Engineer: How can a small protein grip a site that combines a strand's backbone, several arginines and aromatic side chains? The target is a bacterial thioesterase domain-containing protein, and the binder has 64 residues.

Target: MESPASAPRRHRVEHVDTDASGVVHFSRYASLLETAALEELERRGSDLVKLEGQGLDLRVRELRIRYREAARFQDWLRLEARLEHVGPASLKLGVAVYREGPAPEPVLLASGSLDLAVVNRESGDPTCLPPNLSSALERSPSP

Starting binder: SLDVDEELEKLYESRKAGKARGVFRDADGIYRYAIIEWNPDNPFDPEVVVREVSKDEAERLKAQ

Modelled complex:
């Protein structure tokens, strides 16, 4: 049982997301997928507010997106993220964007991955994952 | 957070040549290298890679 904040991420495409023709700016996928990845880490027990209180941030080292189909104004998007790897200084999540409706089958719009690292906020220097973060992510959430 | 909207969008707009690459500094001062590749025979399928690079690597990439 999980709170509403842990439900799959959905996003309605709004005018601010689109160009003059109503097609979603490519760069919006990057921002949306990063948010989905951070939400998945929180669902798995990562305390991102605690990281910020310790002067630490998660920083994207690499974003890779394969773009398959455009999204348009008022489309409903489902954003998915899956934790794929926890390394000593990095995290990798697989990510995907689907359009839901009006047809019953979702349509894959984009997919890819994010590599994240923990960094010191002030210096920008990378660091190993703090022990409580790495421990939380190595254990799957229990039903 | 990955705040590359303006720079990535500019690079994406140049994709009409089938491939675009660029080096830029994002809003947080992080140097990024971006590659956008797509097959002109399959316009639905571009791939974008954006990765952090060092300042020295960014300078080398700009010189190319």
């Amino acid at each position: 049982m999980e709170s509403p904040a842990s439900a799959p991420r959905r996003h309605r495409v709004e005018h601010v997301d689109t160009d003059a023709s109503g097609v979603v700016h490519f760069s919006r996928y990057a921002s949306l997928l990063e948010t989905a990845a951070l939400e998945e880490l929180e669902r798995r027990g990562s305390d991102l507010v605690k990281l910020e209180g310790q002067g630490l941030d998660l920083r994207v080292r690499e974003l890779r997106i394969r773009y398959r189909e455009a999204a348009r104004f008022q489309d409903w998007l489902r954003l998915e993220a899956r934790l794929e790897h926890v390394g000593p200084a990095s995290l990798k999540l697989g990510v995907a964007v689907y359009r839901e409706g009006p047809a019953p089958e979702p349509v894959l719009l984009a997919s890819g991955s994010l590599d994240l690292a923990v960094v010191n906020r002030e210096s920008g220097d990378p660091t190993c994952l703090p022990p409580n973060l790495s421990s939380a992510l190595e254990r799957s959430p229990s039903p | 957070s990955l705040d590359v909207d303006e720079e990535l969008e500019k690079l994406y707009e140049s994709r009409k040549a089938g491939k675009a690459r660029g080096v830029f500094r994002d809003a947080d001062g992080i140097y990024r290298y971006a590659i956008i590749e797509w097959n002109p025979d399959n316009p639905f399928d571009p791939e974008v890679v954006v990765r952090e690079v060092s300042k020295d690597e960014a300078e080398r990439l700009k010189a190319q």

Analyst: The starting binder pairs its third strand with the target's Arg61 to Tyr67 and lays its first helix against target Phe26 and Ser27. All structures and binding effects here come from computation, not measurement.

Engineer: Each step mutates the incumbent, the best design so far. What about V48W with R51Y? Binder Val48 touches target Phe26 and pairs with Ile65, while binder Arg51 rests on target Glu62.

Analyst: The pair is predicted to diminish binding sharply, leaving no reliable pose. Two large rings may crowd the strand, though neither can be blamed alone.

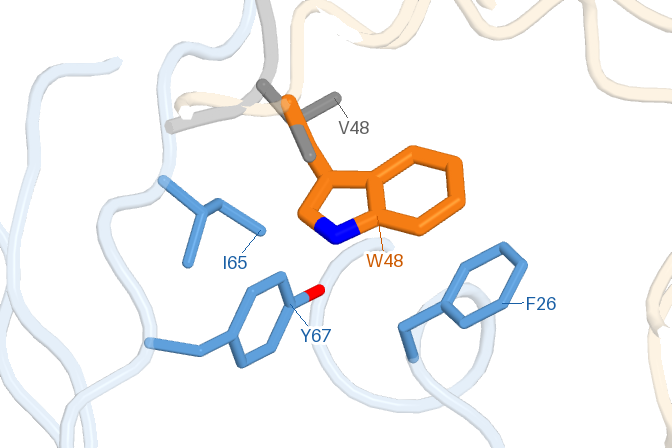
V48W beside target Phe26, Ile65 and Tyr67, with the old side chain gray, the new one orange and target residues blue. The close-ups each come from a single predicted structure, whose polar contacts are dashed; only those that persist from model to model count as bonds in the text.

Engineer: And L2N? This loop leucine contacts target Val60 and Leu63, and its backbone hydrogen-bonds to Glu34.

Analyst: Predicted binding is about the same. Asn2 makes no lasting contact, so the leucine's contribution seems dispensable. The incumbent stays, as it does after any tie.

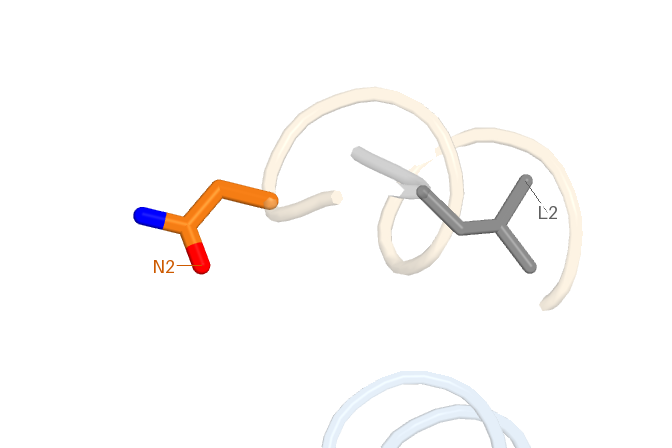
L2N, with the old binder laid onto the new pose.

Engineer: R32T with P46M? Binder Arg32 hydrogen-bonds to target Val60's backbone, and binder Pro46 pairs with and leans against target Tyr67.

Analyst: Little change is expected. Thr32 loses its contact, while Met46 keeps target Tyr67 and adds Phe26. Gains and losses may cancel.

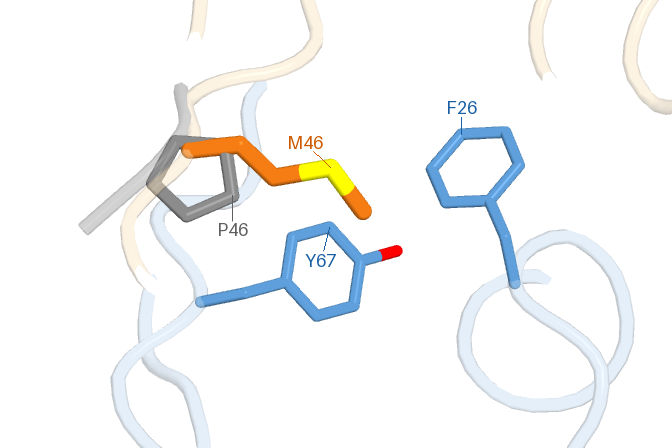
P46M beside target Phe26 and Tyr67.

Engineer: E9D with V49H? Helix residue Glu9 hydrogen-bonds to target His25, and binder Val49 lies against target Glu62 and Arg64.

Analyst: This step is predicted to diminish binding greatly. With no dependable pose, contacts cannot tell us which mutation is responsible.

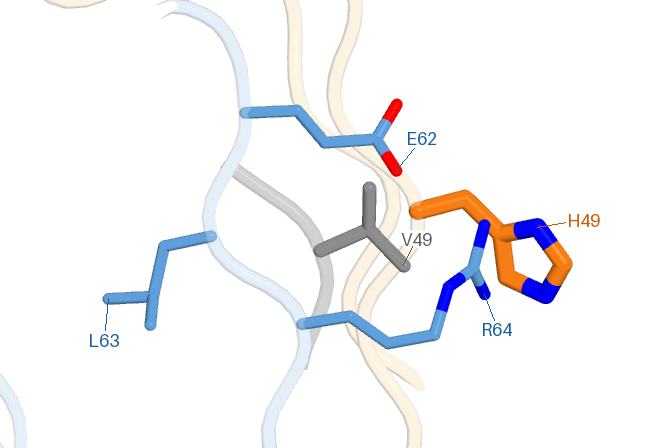
V49H laid onto the earlier pose, near target Glu62, Leu63 and Arg64.

Engineer: What about E9R with R51M, changing the partners of target His25 and Glu62?

Analyst: Modelled binding holds level. Arg9 lets go of the target, but binder Asp5 takes over the bond to His25, perhaps compensating. Met51 still touches target Glu62.

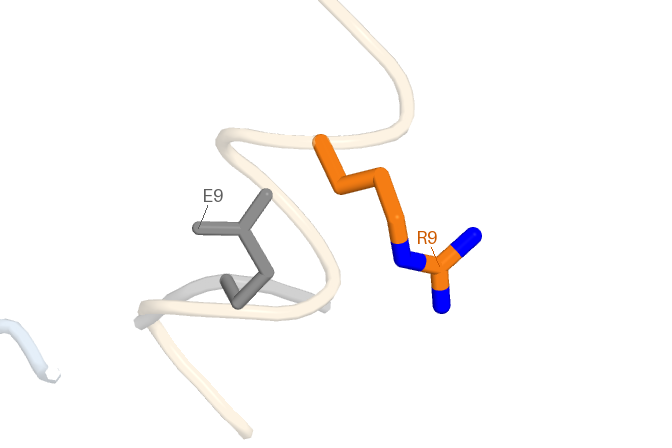
E9R, with the old binder laid onto the new pose.

Engineer: S1L with Y12F? Binder Ser1 only grazes target Glu34, and Tyr12, in the binder's helix, sits against target Phe26.

Analyst: Together they are predicted to diminish binding severely, and the binder's placement becomes uncertain. Losing the tyrosine hydroxyl could matter, but so could the added leucine.

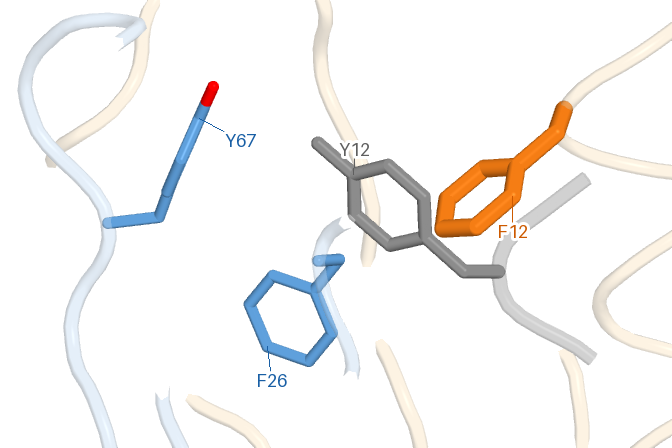
Y12F laid onto the earlier pose, near target Phe26 and Tyr67.

Engineer: What does V48Y do alone, where valine meets target Phe26 and Ile65?

Analyst: It leaves predicted binding essentially unchanged. Tyr48 keeps the backbone bond and touches target Phe26, Leu63, Ile65 and Tyr67. A ring can apparently fit here, but more contact need not bring a gain.

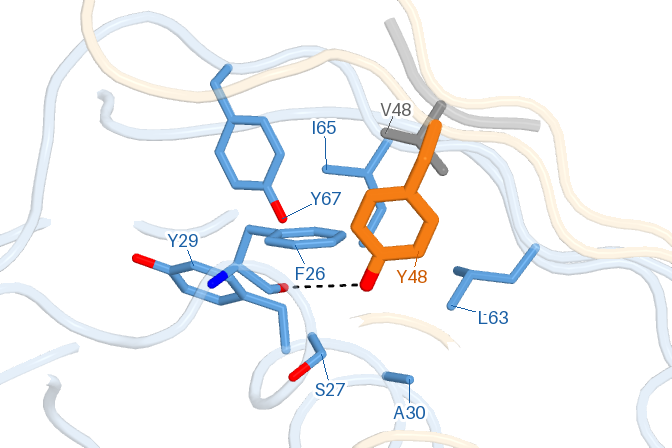
V48Y among target residues including Phe26, Leu63, Ile65 and Tyr67.

Engineer: And E52D? Binder Glu52 forms a salt bridge with target Arg59 and pairs with Arg61's backbone.

Analyst: That is predicted to diminish binding sharply. The pose shifts, and Asp52 bonds to target Val60 while sitting near the like-charged Glu34. The charge is conserved, so glutamate's extra reach probably matters.

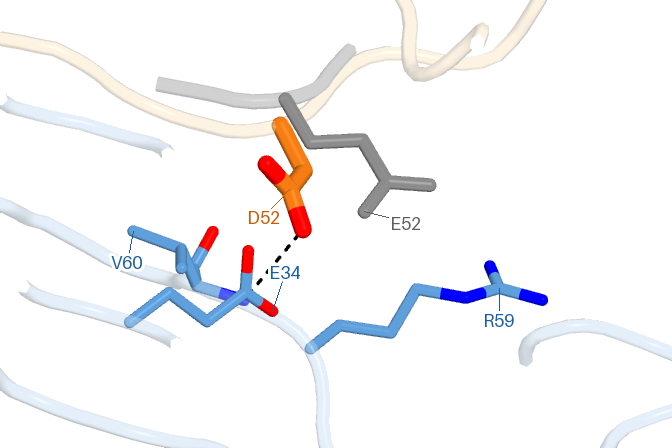
E52D near target Glu34, Arg59 and Val60, with the old binder laid onto the new pose.

Engineer: Y12W with I35V? Binder Tyr12 touches target Phe26, while Ile35, in the binder's second strand, has no regular target partner.

Analyst: This pair is predicted to boost binding, and both mutations enter the incumbent. Trp12 spans target Phe26 and Tyr67, while Val35 stays out of contact. The broader ring is the likelier cause, though it is not isolated.

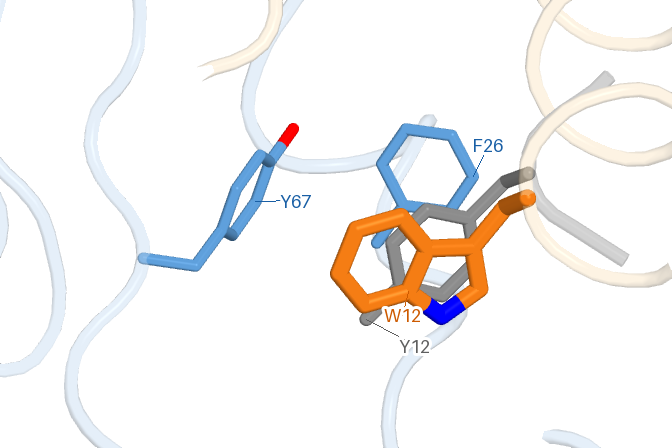
Y12W beside target Phe26 and Tyr67.

Engineer: What about I30V, trimming a second-strand residue that rests on target Arg59?

Analyst: Computed binding hardly moves. Val30 still reaches that arginine, suggesting the extra carbon adds little. Ile30 stays.

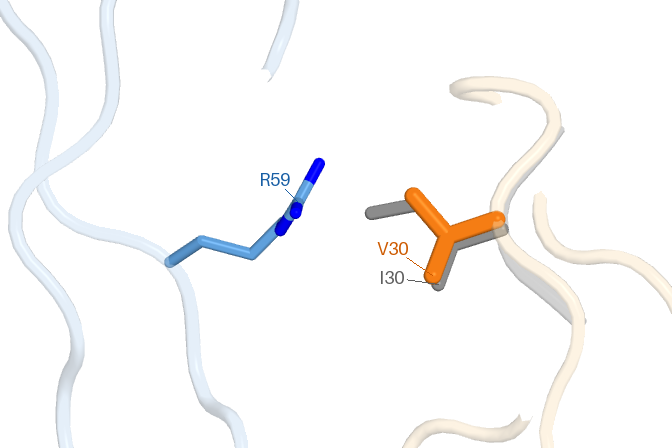
I30V beside target Arg59.

Engineer: D5E with F44Y? Binder Asp5 touches target Ser27 and hydrogen-bonds to Ser31, while the binder's loop residue Phe44 brushes target Tyr67.

Analyst: They are predicted to boost binding, and both carry forward. Glu5 keeps those serine contacts and gains a salt bridge to target Arg28, while Tyr44 only skims target Tyr67 and Arg68. The longer acid plausibly helps, but the tyrosine may contribute.

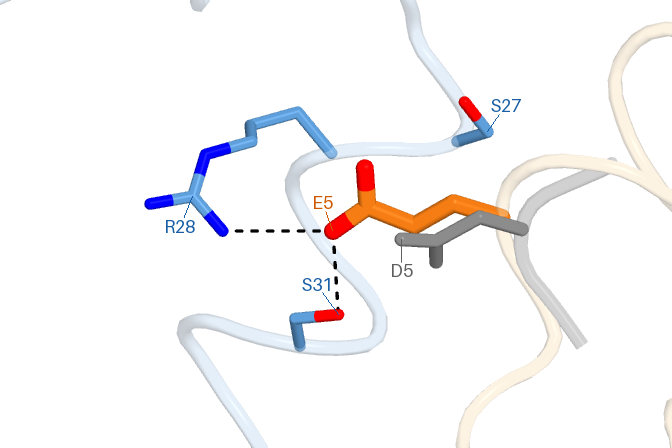
D5E beside target Ser27, Arg28 and Ser31.

Engineer: L8F with Y44F? Binder Leu8 lies against target Phe26 and Ser27, and Tyr44 has just those glancing contacts.

Analyst: The combination is predicted to diminish binding. Phe8 retains only target Phe26, Phe44 makes no lasting contact, and binder Glu5 and Glu9 lose hydrogen bonds to the target serines. A ring at position 8 may displace the helix, although the reversion clouds that reading.

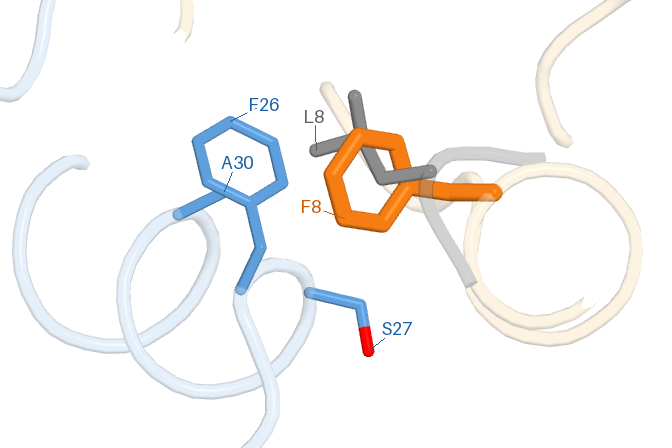
L8F beside target Phe26, Ser27 and Ala30.

Engineer: I30L with V50I? Binder Ile30 meets target Arg59, and binder Val50 pairs with target Leu63's backbone.

Analyst: These mutations are predicted to diminish binding. Both contacts persist, so they offer no explanation.

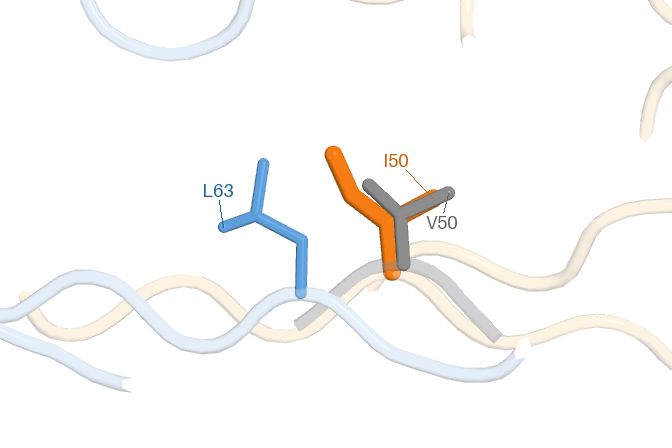
V50I beside target Leu63.

Engineer: What about P46K, replacing the proline paired with target Tyr67?

Analyst: Lysine is predicted to boost binding and joins the incumbent. It keeps target Tyr67 and adds Phe26, while binder Tyr44 settles against target Ala70. Its long hydrocarbon stem may cover the rings. Methionine makes similar contacts without a gain, so either lysine's charged tip matters or R32T masks a benefit in that step.

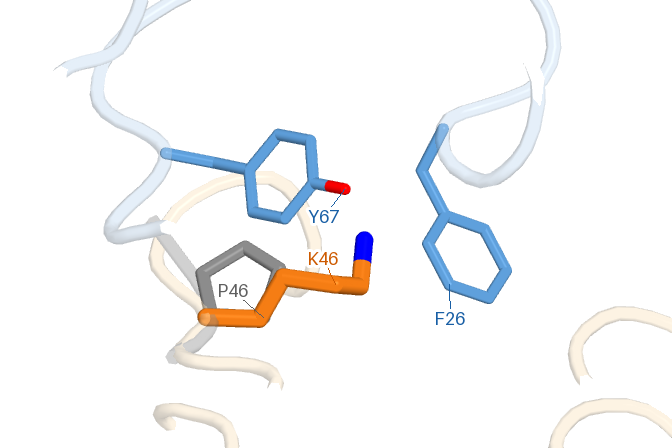
P46K beside target Phe26 and Tyr67.

Engineer: W12F with K46P? Both binder residues now touch target Phe26, and Lys46 also holds target Tyr67.

Analyst: This step is predicted to diminish binding greatly. Phe12 still meets target Phe26, but Pro46 does not. Undoing the lysine probably costs something, and the smaller ring may add to the loss.

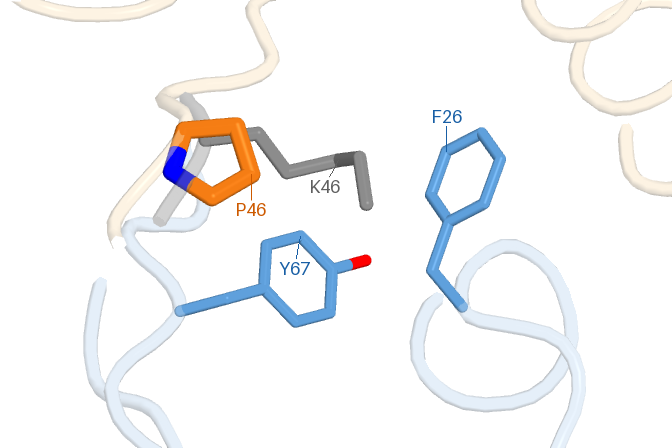
K46P beside target Phe26 and Tyr67.

Engineer: D45Y with K46E? The binder's loop residue Asp45 forms a salt bridge with target Arg66, and binder Lys46 covers target Phe26 and Tyr67.

Analyst: They are predicted to diminish binding. Tyr45 reaches both rings but gives up the salt bridge, and Glu46 keeps only its backbone bond. The new aromatic contact apparently cannot repay those losses.

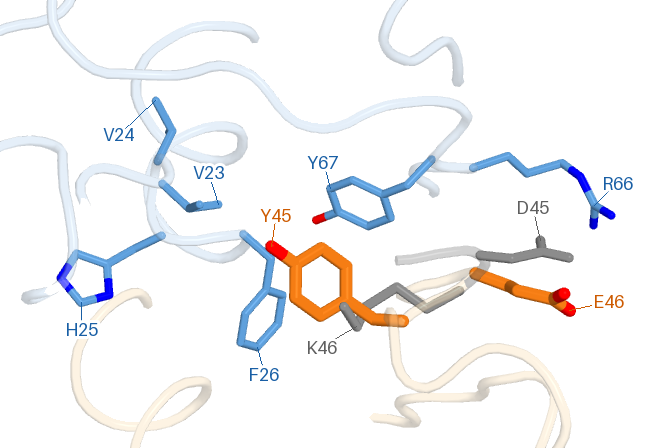
K46E and D45Y near target residues including Phe26, Arg66 and Tyr67.

Engineer: L8M with V50W? Binder Leu8 contacts target Phe26 and Ser27, and binder Val50 pairs with target Leu63.

Analyst: The prediction is sharply diminished binding. Met8 loses contact, Trp50 makes just the backbone bond, and binder Arg32 ends up near the like-charged target Arg59. Bulk on the strand may disturb the helix's seating, though either mutation could be responsible.

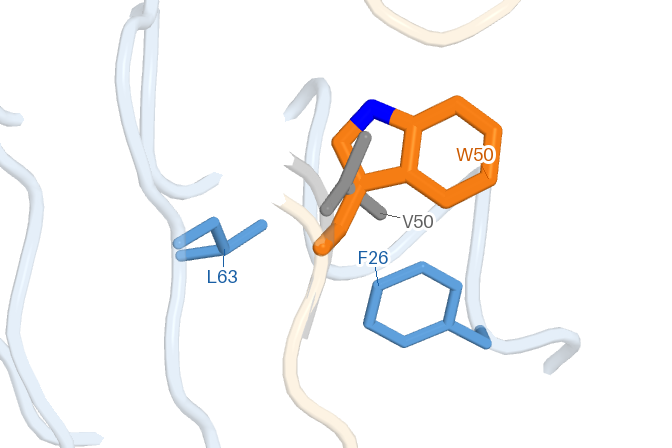
V50W beside target Phe26 and Leu63.

Engineer: And L2F, where leucine touches target Val60 and Leu63 and bonds to Glu34?

Analyst: Expected binding stays about level. Phe2 rests against all three without the hydrogen bond. Taken with L2N, this suggests a tolerant position, and Leu2 remains.

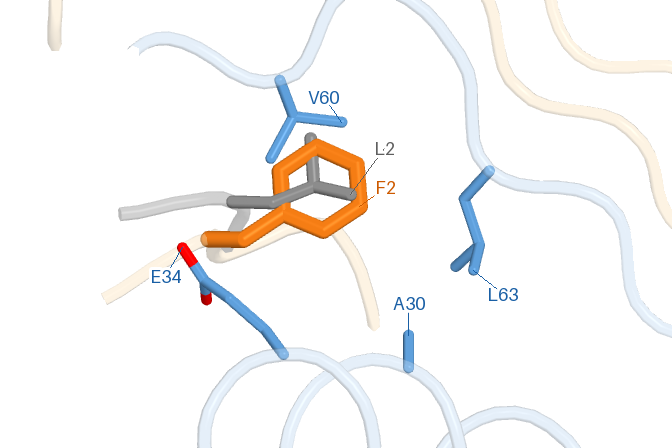
L2F beside target Ala30, Glu34, Val60 and Leu63.

Engineer: Which design comes out best overall?

Analyst: The one carrying D5E, Y12W, I35V, F44Y and P46K. Together they are predicted to boost binding greatly over the start, with a confidently modelled interface.

Final binder: SLDVEEELEKLWESRKAGKARGVFRDADGIYRYAVIEWNPDNPYDKEVVVREVSKDEAERLKAQ

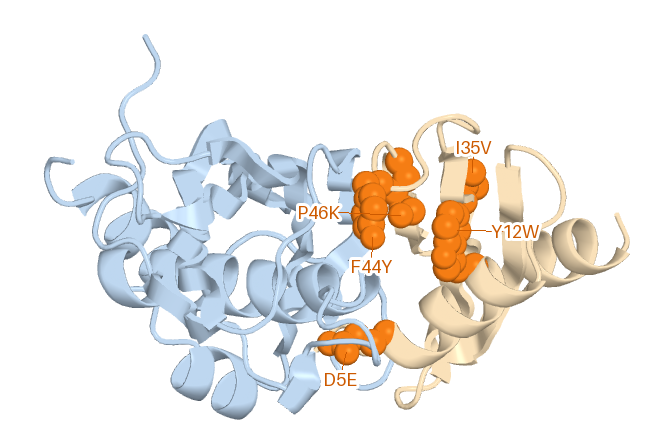
The final complex, with the target pale blue, the binder pale orange and side chains that differ from the start as orange spheres.

Engineer: So what does this target want from a binder?

Analyst: The predictions favor a strand whose positions 46, 48, 50 and 52 pair with the backbone of target Tyr67, Ile65, Leu63 and Arg61. Acids answer the arginines: binder Asp45, Glu47, Glu52 and Glu5 meet target Arg66, Arg64, Arg59 and Arg28, respectively. Length appears to count as well as charge, most clearly at position 52.

Around target Phe26 and Tyr67, they favor nonpolar cover from binder Leu8, Trp12, Val48 and the stem of Lys46, with Tyr44 nearby. Binder position 2 tolerates quite different side chains, 30 accepts valine and 48 accepts tyrosine.

They argue against shortening binder Glu52. Less certainly, because these mutations come in pairs, they disfavor replacing Leu8 or Asp45, enlarging Val50, and placing phenylalanine at 12, glutamate at 46, tryptophan at 48 or histidine at 49.